User: Which surface does this antibody Fv cover on its target, a flavin reductase family protein?

Target: MFRRHAAGVAIITADLNGVPFGFTATSVASLSAKPPRFTFNMARTSRSWPAVANATYIGVHMLGLENQALADRFARGSDRFEGNHWEPGPHGVPILKDVAGWLIGKVQMRLSFENNAVVVVEVVEGEVGSVGAPLLYHSGAYGQPAPLDYEI

Starting design: VH: QVQLVQSGAEVKKPGASVKVSCKASGYTNTGDVIHWVRQAPGQGLEWMGYIGIHKDKKKYHQNFKDRVTMTRDTSISTAYMELSRLRSDDTAVYYCARILEDDDDYLKDIYWGQGTTVTVSS VL: DIVMSQSPSSLSASVGDRVTITCKSSQSLSNDDKDFVAIAWYQQKPGKSPKLLIYWVTKRASGVPDRFSGSGSGTDFTLTISSLQPEDFATYYCQQFVDDITFGQGTKLEIK

The predicted pose of the binder on its target:
């Protein structure tokens, strides 16, 4: 069923005593505007869960169409932070370059349910980038938005 | 093969400064950091802070932030720790340690330098 | 700072013995989910650099024998050596890496 649900592609990053972590996520959702909060889901069996479980601050990067390779890197790659595609940001949080935008959030709650968790984050800062249309994930493939096609 | 090689032993007077080097040989990831830890004679381990070799990141422990300066030379994969206004209780072995970056939830093997003995005496 | 208090400061034991070293933190180290707590244990022999044994409370580092195990949560953490070998006589340190890094004062394990 959820393979038919389109989702925006994001990358979550964290820092643990200088060591950077990151992974691709399709579950980022707005929770509230005042104060600004968002959520994301992840598997507690994920190799990134120990870092997220202990991070005070995390980064969230909204991806554009130009960021497909970056999304693949953080979904399956083993050398995610090798290179110049990122810099240390506020609170030591890794910030990825040339994304549609990024947010830094302070973790408020981690809500576990069996092998998964919902992470609640309060936004503390962010920056809008210049990348164009958002990168979507739908039916196991990357995609992009298109205008609705109407008959008049 | 990853190795950390530190500079040689030093003897200093109170009030002086010391600068210890830590050269990382072998492959280094751009996300890697060097931690500095000291151990006074007969005492335990005390964390001083970290610095990135390739990225501009560093953090000092509050007890040292007014006296420690960490720098790097990326071209030779070397981190430096300088401690100023030395006191006799700064006599210790100073270690550098590298935590290998891994994008998994494996906390990697940590590699330690051989240690640098700094003696502060009048 | 989060203070890590180890006990005992030293102990004597024989090859084949089971030993337990405890470490107590000045504040709870459990996250909201109460898994993957940032606690590590190190072994150090005289004149040598420390060697990582255990991290995330229970996970053995590469090449560490099965006789080493860790446990604990909240403020109380334990390193257990199930059957001492001659090479296990050393000083042991716990470490937290939740906020900055602090070490316990060490436990010297000596041959009886």
């Amino acid at each position: 069923m959820f393979r038919r649900h389109a989702a925006g592609v994001a990358i979550i990053t964290a820092d643990l005593n200088g060591v950077p972590f990151g992974f691709t996520a399709t579950s980022v959702a707005s929770l509230s505007a005042k104060p600004p909060r968002f959520t994301f889901n992840m598997a507690r069996t994920s190799r990134s869960w120990p870092a997220v479980a202990n991070a005070t601050y995390i980064g969230v990067h909204m991806l554009g169409l130009e960021n497909q390779a970056l999304a693949d890197r953080f979904a399956r790659g083993s050398d995610r932070f090798e290179g110049n595609h990122w810099e240390p940001g506020p609170h030591g949080v890794p910030i990825l370059k040339d994304v549609a935008g990024w947010l830094i959030g302070k973790v408020q709650m981690r809500l576990s349910f069996e092998n998964n968790a919902v992470v609640v984050v309060e936004v503390v800062e962010g920056e809008v980038g210049s990348v164009g249309a958002p990168l979507l994930y739908h039916s196991g493939a990357y995609g992009q938005p298109a205008p609705l096609d109407y008959e008049i | 093969q990853v190795q950390l090689v530190q500079s040689g032993a030093e003897v200093k007077k109170p009030g002086a400064s010391v600068k210890v080097s830590c050269k990382a040989s072998g492959y280094t990831n751009t996300g890697d950091v060097i931690h500095w830890v000291r151990q006074a004679p007969g005492q335990g381990l005390e964390w001083m802070g970290y610095i990135g070799i390739h990225k501009d990141k560093k953090k000092y422990h509050q007890n040292f932030k007014d006296r420690v300066t960490m720098t790097r030379d990326t071209s030779i994969s070397t981190a430096y720790m300088e401690l100023s206004r030395l006191r006799s209780d700064d006599t210790a072995v100073y270690y550098c340690a590298r935590i290998l970056e891994d994008d998994d939830d494996y906390l990697k093997d940590i590699y330690w330098g051989q240690g640098t003995t700094v003696t502060v005496s009048s | 700072d989060i203070v890590m208090s180890q006990s005992p400061s030293s102990l004597s034991a024989s090859v084949g013995d089971r030993v337990t070293i405890t470490c107590k933190s000045s504040q709870s180290l459990s996250n909201d989910d109460k898994d993957f707590v940032a606690i590590a244990w190190y072994q150090q022999k005289p004149g040598k650099s420390p060697k990582l044994l255990i991290y995330w409370v229970t996970k053995r580092a590469s090449g560490v024998p099965d006789r080493f195990s860790g446990s604990g949560s909240g403020t109380d953490f334990t390193l257990t050596i199930s059957s001492l070998q001659p090479e296990d006589f050393a000083t042991y340190y716990c470490q937290q890496f939740v906020d900055d890094i602090t070490f316990g004062q060490g436990t010297k394990l000596e041959i009886k």

Advisor: The heavy chain covers the target's Asn17 to Pro20 segment and its stretch from Ser78 to Pro88, and also reaches Arg47. The light chain lies over Leu16, Asn17, Arg44 and a helical patch from Trp49 to Asn54. All structures and binding changes here come from computational prediction, not laboratory measurement.

Numbering is sequential along each chain rather than following an antibody scheme. Binder residues are labelled heavy or light, and each design is compared with the template, the best design so far.

User: What does heavy Y50D do in CDR-H2?

Advisor: It is predicted to bind far worse. The tyrosine rests against the target's Asn17 and Gly18, whereas the aspartate design cannot be placed reliably. A short, charged side chain probably cannot replace the ring's broad cover of this loop.

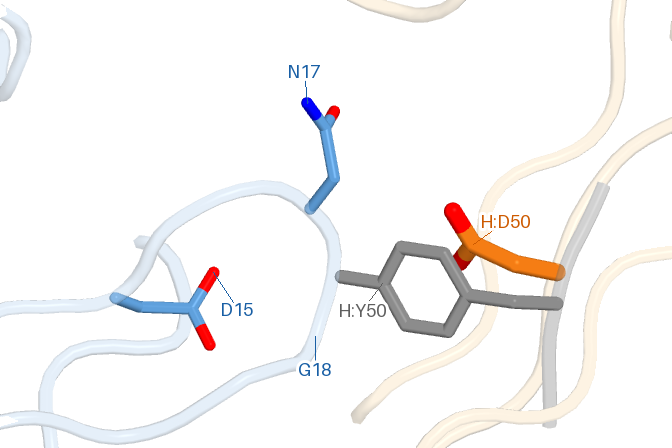
Heavy Y50D is overlaid on the template's pose, with the old side chain gray, the new one orange, and target Asp15, Asn17 and Gly18 blue. In every panel, a dashed line is a polar contact in that particular model; a bond that most other predictions lack is treated as absent in the text.

User: And heavy G31E in CDR-H1 with heavy D103T in CDR-H3?

Advisor: Predicted binding is about the same. Heavy Gly31 only grazes the target, and glutamate finds no lasting partner. Heavy Asp103 gives up target Ser78, Asp79 and a salt bridge to Arg80, while the threonine's backbone hydrogen bonds to Arg47. That salt bridge appears dispensable. Neither mutation is kept.

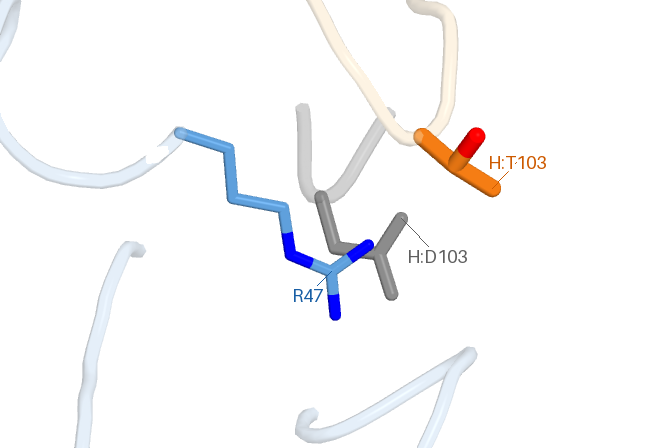
Heavy D103T is shown beside target Arg47, with the old binder overlaid on the new pose.

User: What about heavy T30A in CDR-H1 with light N31T in CDR-L1?

Advisor: The pair is expected to reduce affinity. Alanine keeps contact with target Glu82 but lacks the hydroxyl that bonds to the backbone of Phe81 and Gly83. The light mutation loses a hydrogen bond to target Ala53's backbone. Either loss could be responsible.

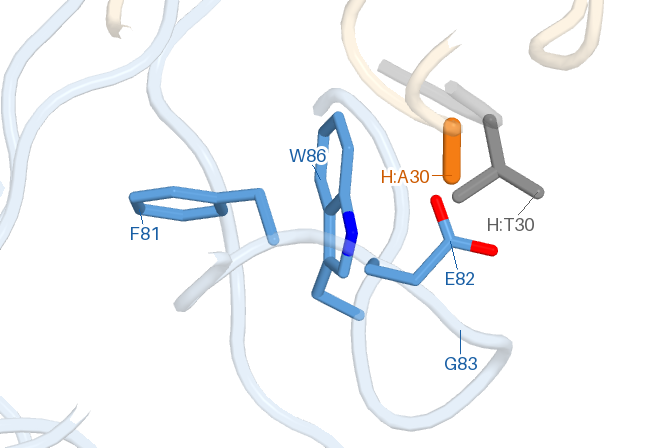
Heavy T30A is shown with target Phe81, Glu82, Gly83 and Trp86.

User: How does heavy T30Y fare with light D35W in CDR-L1?

Advisor: This design is predicted to bind much worse, with no dependable pose. In the template, heavy Thr30 bonds to the target's backbone, and light Asp35 pairs with target Arg44 and hydrogen bonds to Trp49. Bulky aromatics plausibly disrupt these polar fits, though their effects cannot be separated.

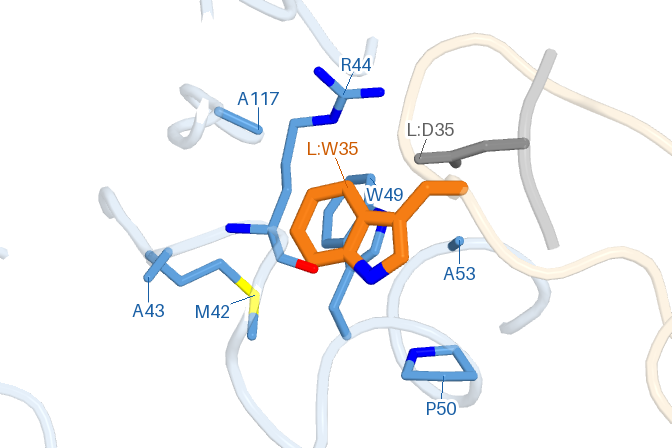
Light D35W is overlaid on the template's pose near target Arg44, Trp49 and Pro50.

User: And light V37Y, also in CDR-L1?

Advisor: It is expected to reduce affinity sharply. The valine only brushes target Asn54, and the variant's placement is uncertain, so contacts do not explain the drop. There may simply be no room for a ring.

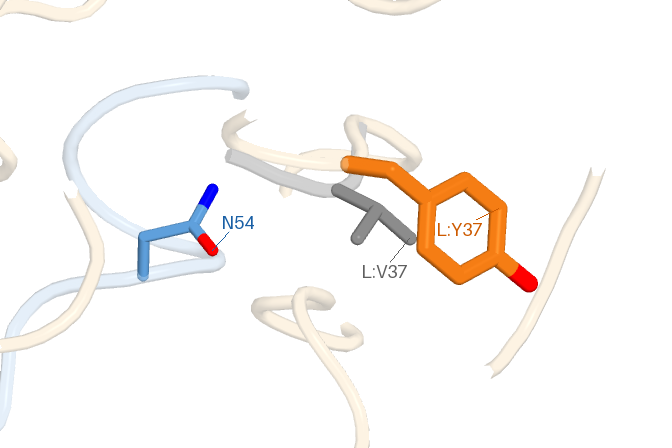
Light V37Y is overlaid on the template's pose beside target Asn54.

User: What does heavy E101I do in CDR-H3?

Advisor: Expected affinity hardly moves. Glutamate lies against target Pro20, and isoleucine against Val19 instead. Added packing elsewhere may offset hydrogen bonds lost by heavy Thr30 and heavy His35. The starting design remains the template.

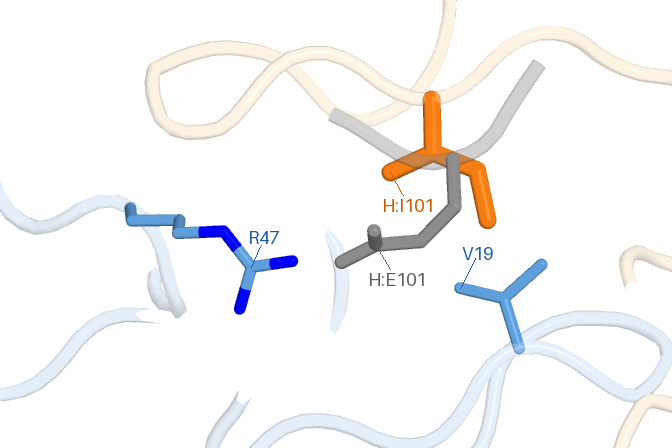
Heavy E101I is shown with target Val19 and Arg47, with the old binder overlaid on the new pose.

User: How about heavy Y27K in CDR-H1 with heavy K57N in CDR-H2?

Advisor: This design is predicted to bind better, and it becomes the template. Heavy position 27 goes from skimming target Glu82 to having no stable contact. Heavy Asn57 preserves the lysine's hydrogen bond to target Gly18's backbone and its contact with Pro88, so neither seems to need a charge. Elsewhere, heavy Tyr106 gains a bond to target Leu16's backbone, while some packing on Val19 and Pro20 disappears. Neither mutation can be credited alone.

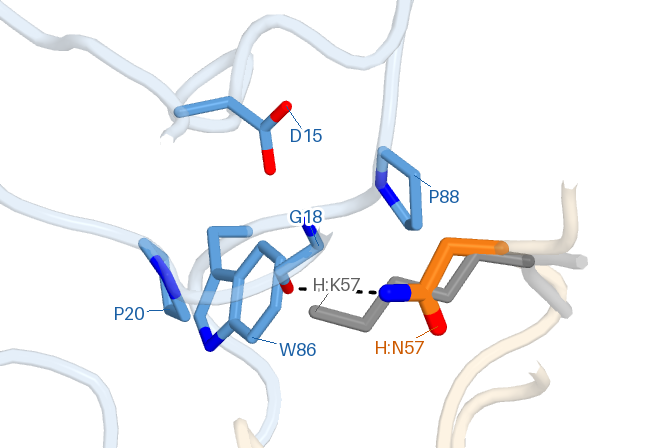
Heavy K57N is shown with target Gly18, Trp86 and Pro88.

User: What happens with heavy D103N?

Advisor: Predicted binding is essentially unchanged, so the template stays. Here the aspartate only leans on target Ser78, and asparagine grazes Ser78 and Arg47. The negative charge seems to add little.

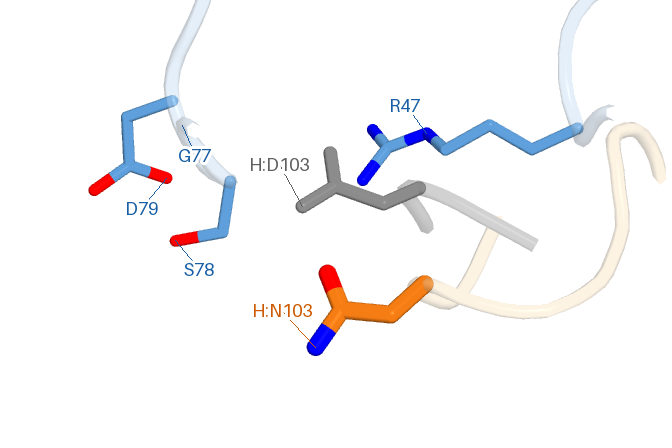
Heavy D103N is shown with target Arg47, Ser78 and Asp79.

User: And light V98R in CDR-L3?

Advisor: It is expected to enhance affinity and is carried forward. Valine scarcely reaches target Asn54, whereas the longer arginine settles against it, despite the nearby positive charge of target Arg110. The heavy chain also regains packing on Val19 and Pro20, though heavy Tyr106 loses its bond to target Leu16. Better packing may outweigh the repulsion.

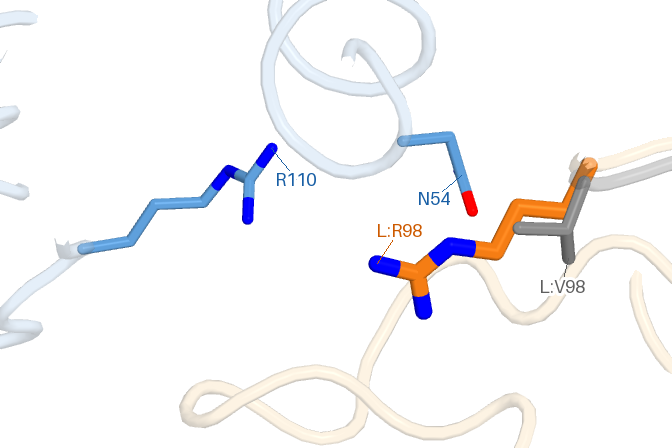
Light V98R is shown with target Asn54 and Arg110.

User: What about heavy H54L in CDR-H2 with heavy E101F?

Advisor: The pair is predicted to bind about as well as the template and is not kept. Neither residue at heavy 54 holds a consistent contact. At heavy 101, phenylalanine trades target Pro20 for Val19 and removes a negative charge near Glu82. Any benefit may be cancelled by losses elsewhere, including heavy Asp104's salt bridge to target Arg47.

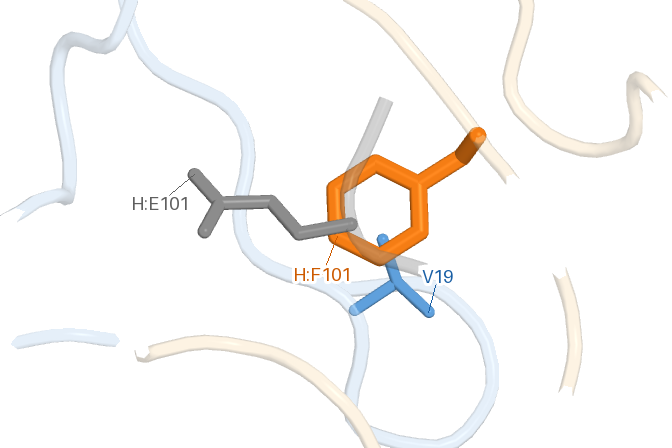
Heavy E101F is shown beside target Val19, with the old binder overlaid on the new pose.

User: How does heavy T30R fare with light W56V in CDR-L2?

Advisor: It is predicted to bind far worse. Arginine stays against target Glu82 but loses the threonine's side-chain hydrogen bonds to Glu82 and Gly83. Light Trp56 spans target Leu16 and Pro50, a hydrophobic patch that valine seems too small to reach. Both mutations may contribute.

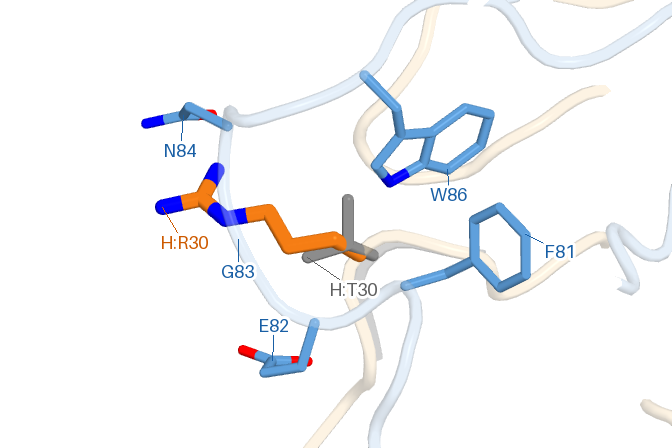
Heavy T30R is shown with target Glu82, Gly83 and Trp86.

User: And heavy N29S in CDR-H1 with heavy D103E?

Advisor: Expected affinity is similar, and the template stands. Either residue at heavy 29 merely skims target Glu82. At heavy 103, the longer glutamate turns glancing contacts into packing against target Arg47 and Arg80, with a salt bridge to the latter. Again, that bridge seems to matter little.

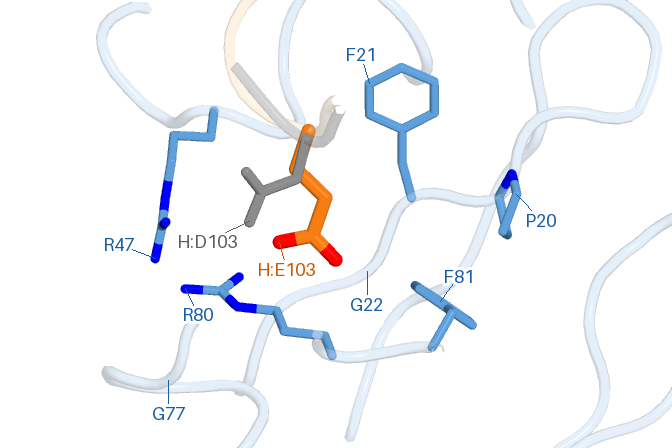
Heavy D103E is shown with target Arg47, Gly77 and Arg80.

User: What does light F97Y do in CDR-L3?

Advisor: It leaves predicted binding about level and is not adopted. Both residues bond to target Asn17 through their backbone, which an added ring hydroxyl need not disturb.

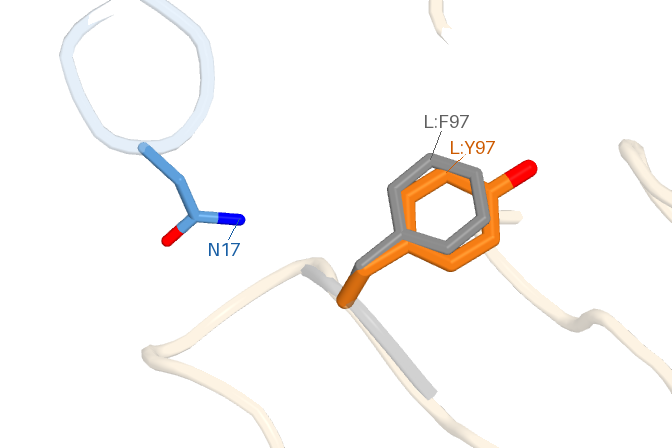
Light F97Y is shown beside target Asn17.

User: How about light W56F with light R98S?

Advisor: Together they are expected to reduce affinity. Phenylalanine retains target Pro50 but loses Leu16, and serine hardly reaches Asn54, where arginine packs. Both smaller side chains cover less of the target, so either could explain the decline.

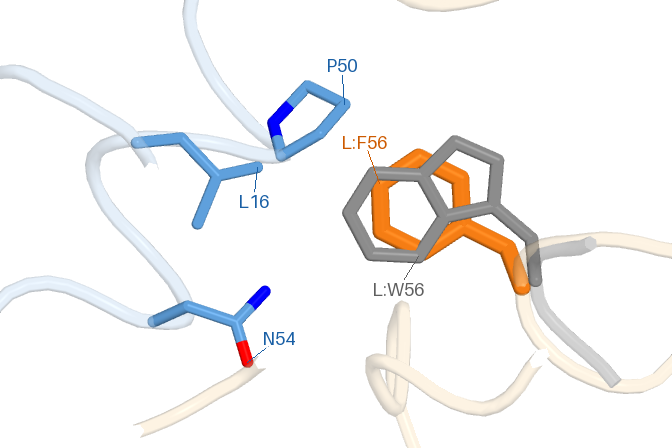
Light W56F is shown with target Leu16, Pro50 and Asn54.

User: And light F36G in CDR-L1?

Advisor: It is predicted to bind worse. The backbone hydrogen bond to target Asn54 survives, but the ring's contact with Trp49 and Pro50 is gone. That hydrophobic packing probably matters, and glycine may also loosen the loop.

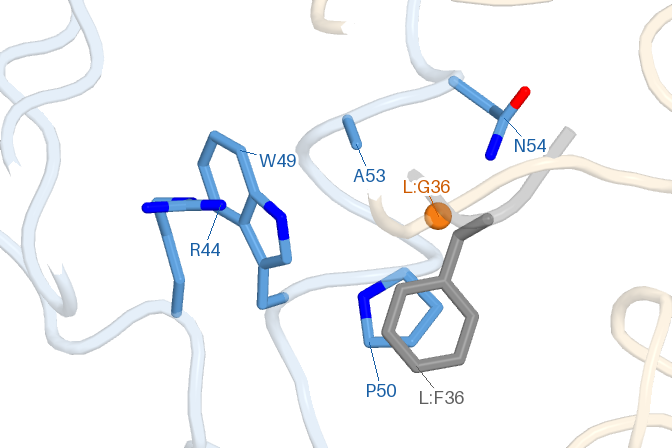
Light F36G is shown with target Trp49, Pro50 and Asn54.

User: Which design is best overall?

Advisor: The one carrying heavy Y27K, heavy K57N and light V98R. It is predicted to bind far better than the start, with a confidently modelled interface.

Final design: VH: QVQLVQSGAEVKKPGASVKVSCKASGKTNTGDVIHWVRQAPGQGLEWMGYIGIHKDNKKYHQNFKDRVTMTRDTSISTAYMELSRLRSDDTAVYYCARILEDDDDYLKDIYWGQGTTVTVSS VL: DIVMSQSPSSLSASVGDRVTITCKSSQSLSNDDKDFVAIAWYQQKPGKSPKLLIYWVTKRASGVPDRFSGSGSGTDFTLTISSLQPEDFATYYCQQFRDDITFGQGTKLEIK

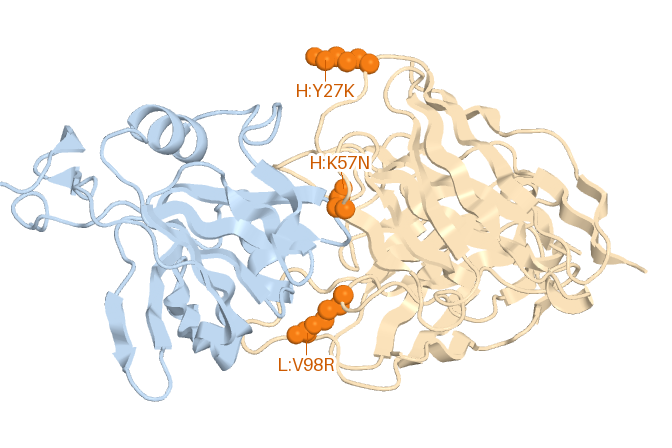
The whole final complex shows the target in pale blue and the binder in pale orange, with side chains that differ from the start as orange spheres.

User: What does this target want from a binder?

Advisor: The predictions favor aromatic cover: heavy Tyr50 on target Asn17 and Gly18, light Phe36 on target Trp49 and Pro50, and light Trp56 across target Leu16 and Pro50. They also favor small polar side chains, with heavy Thr30 at target Glu82 and Gly83, heavy Asn57 at target Gly18, and acidic light Asp35 at target Arg44. The evidence for these polar residues and light Trp56 comes only from paired mutations. At light 98, arginine is preferred, probably because it is long enough to pack on target Asn54.

Heavy 101 and 103 tolerate varied side chains, and light 97 accepts tyrosine, all without clear gain. The predictions argue against shrinking the aromatic anchors, putting a bulky ring at light 37, or placing large residues at heavy 30 and light 35.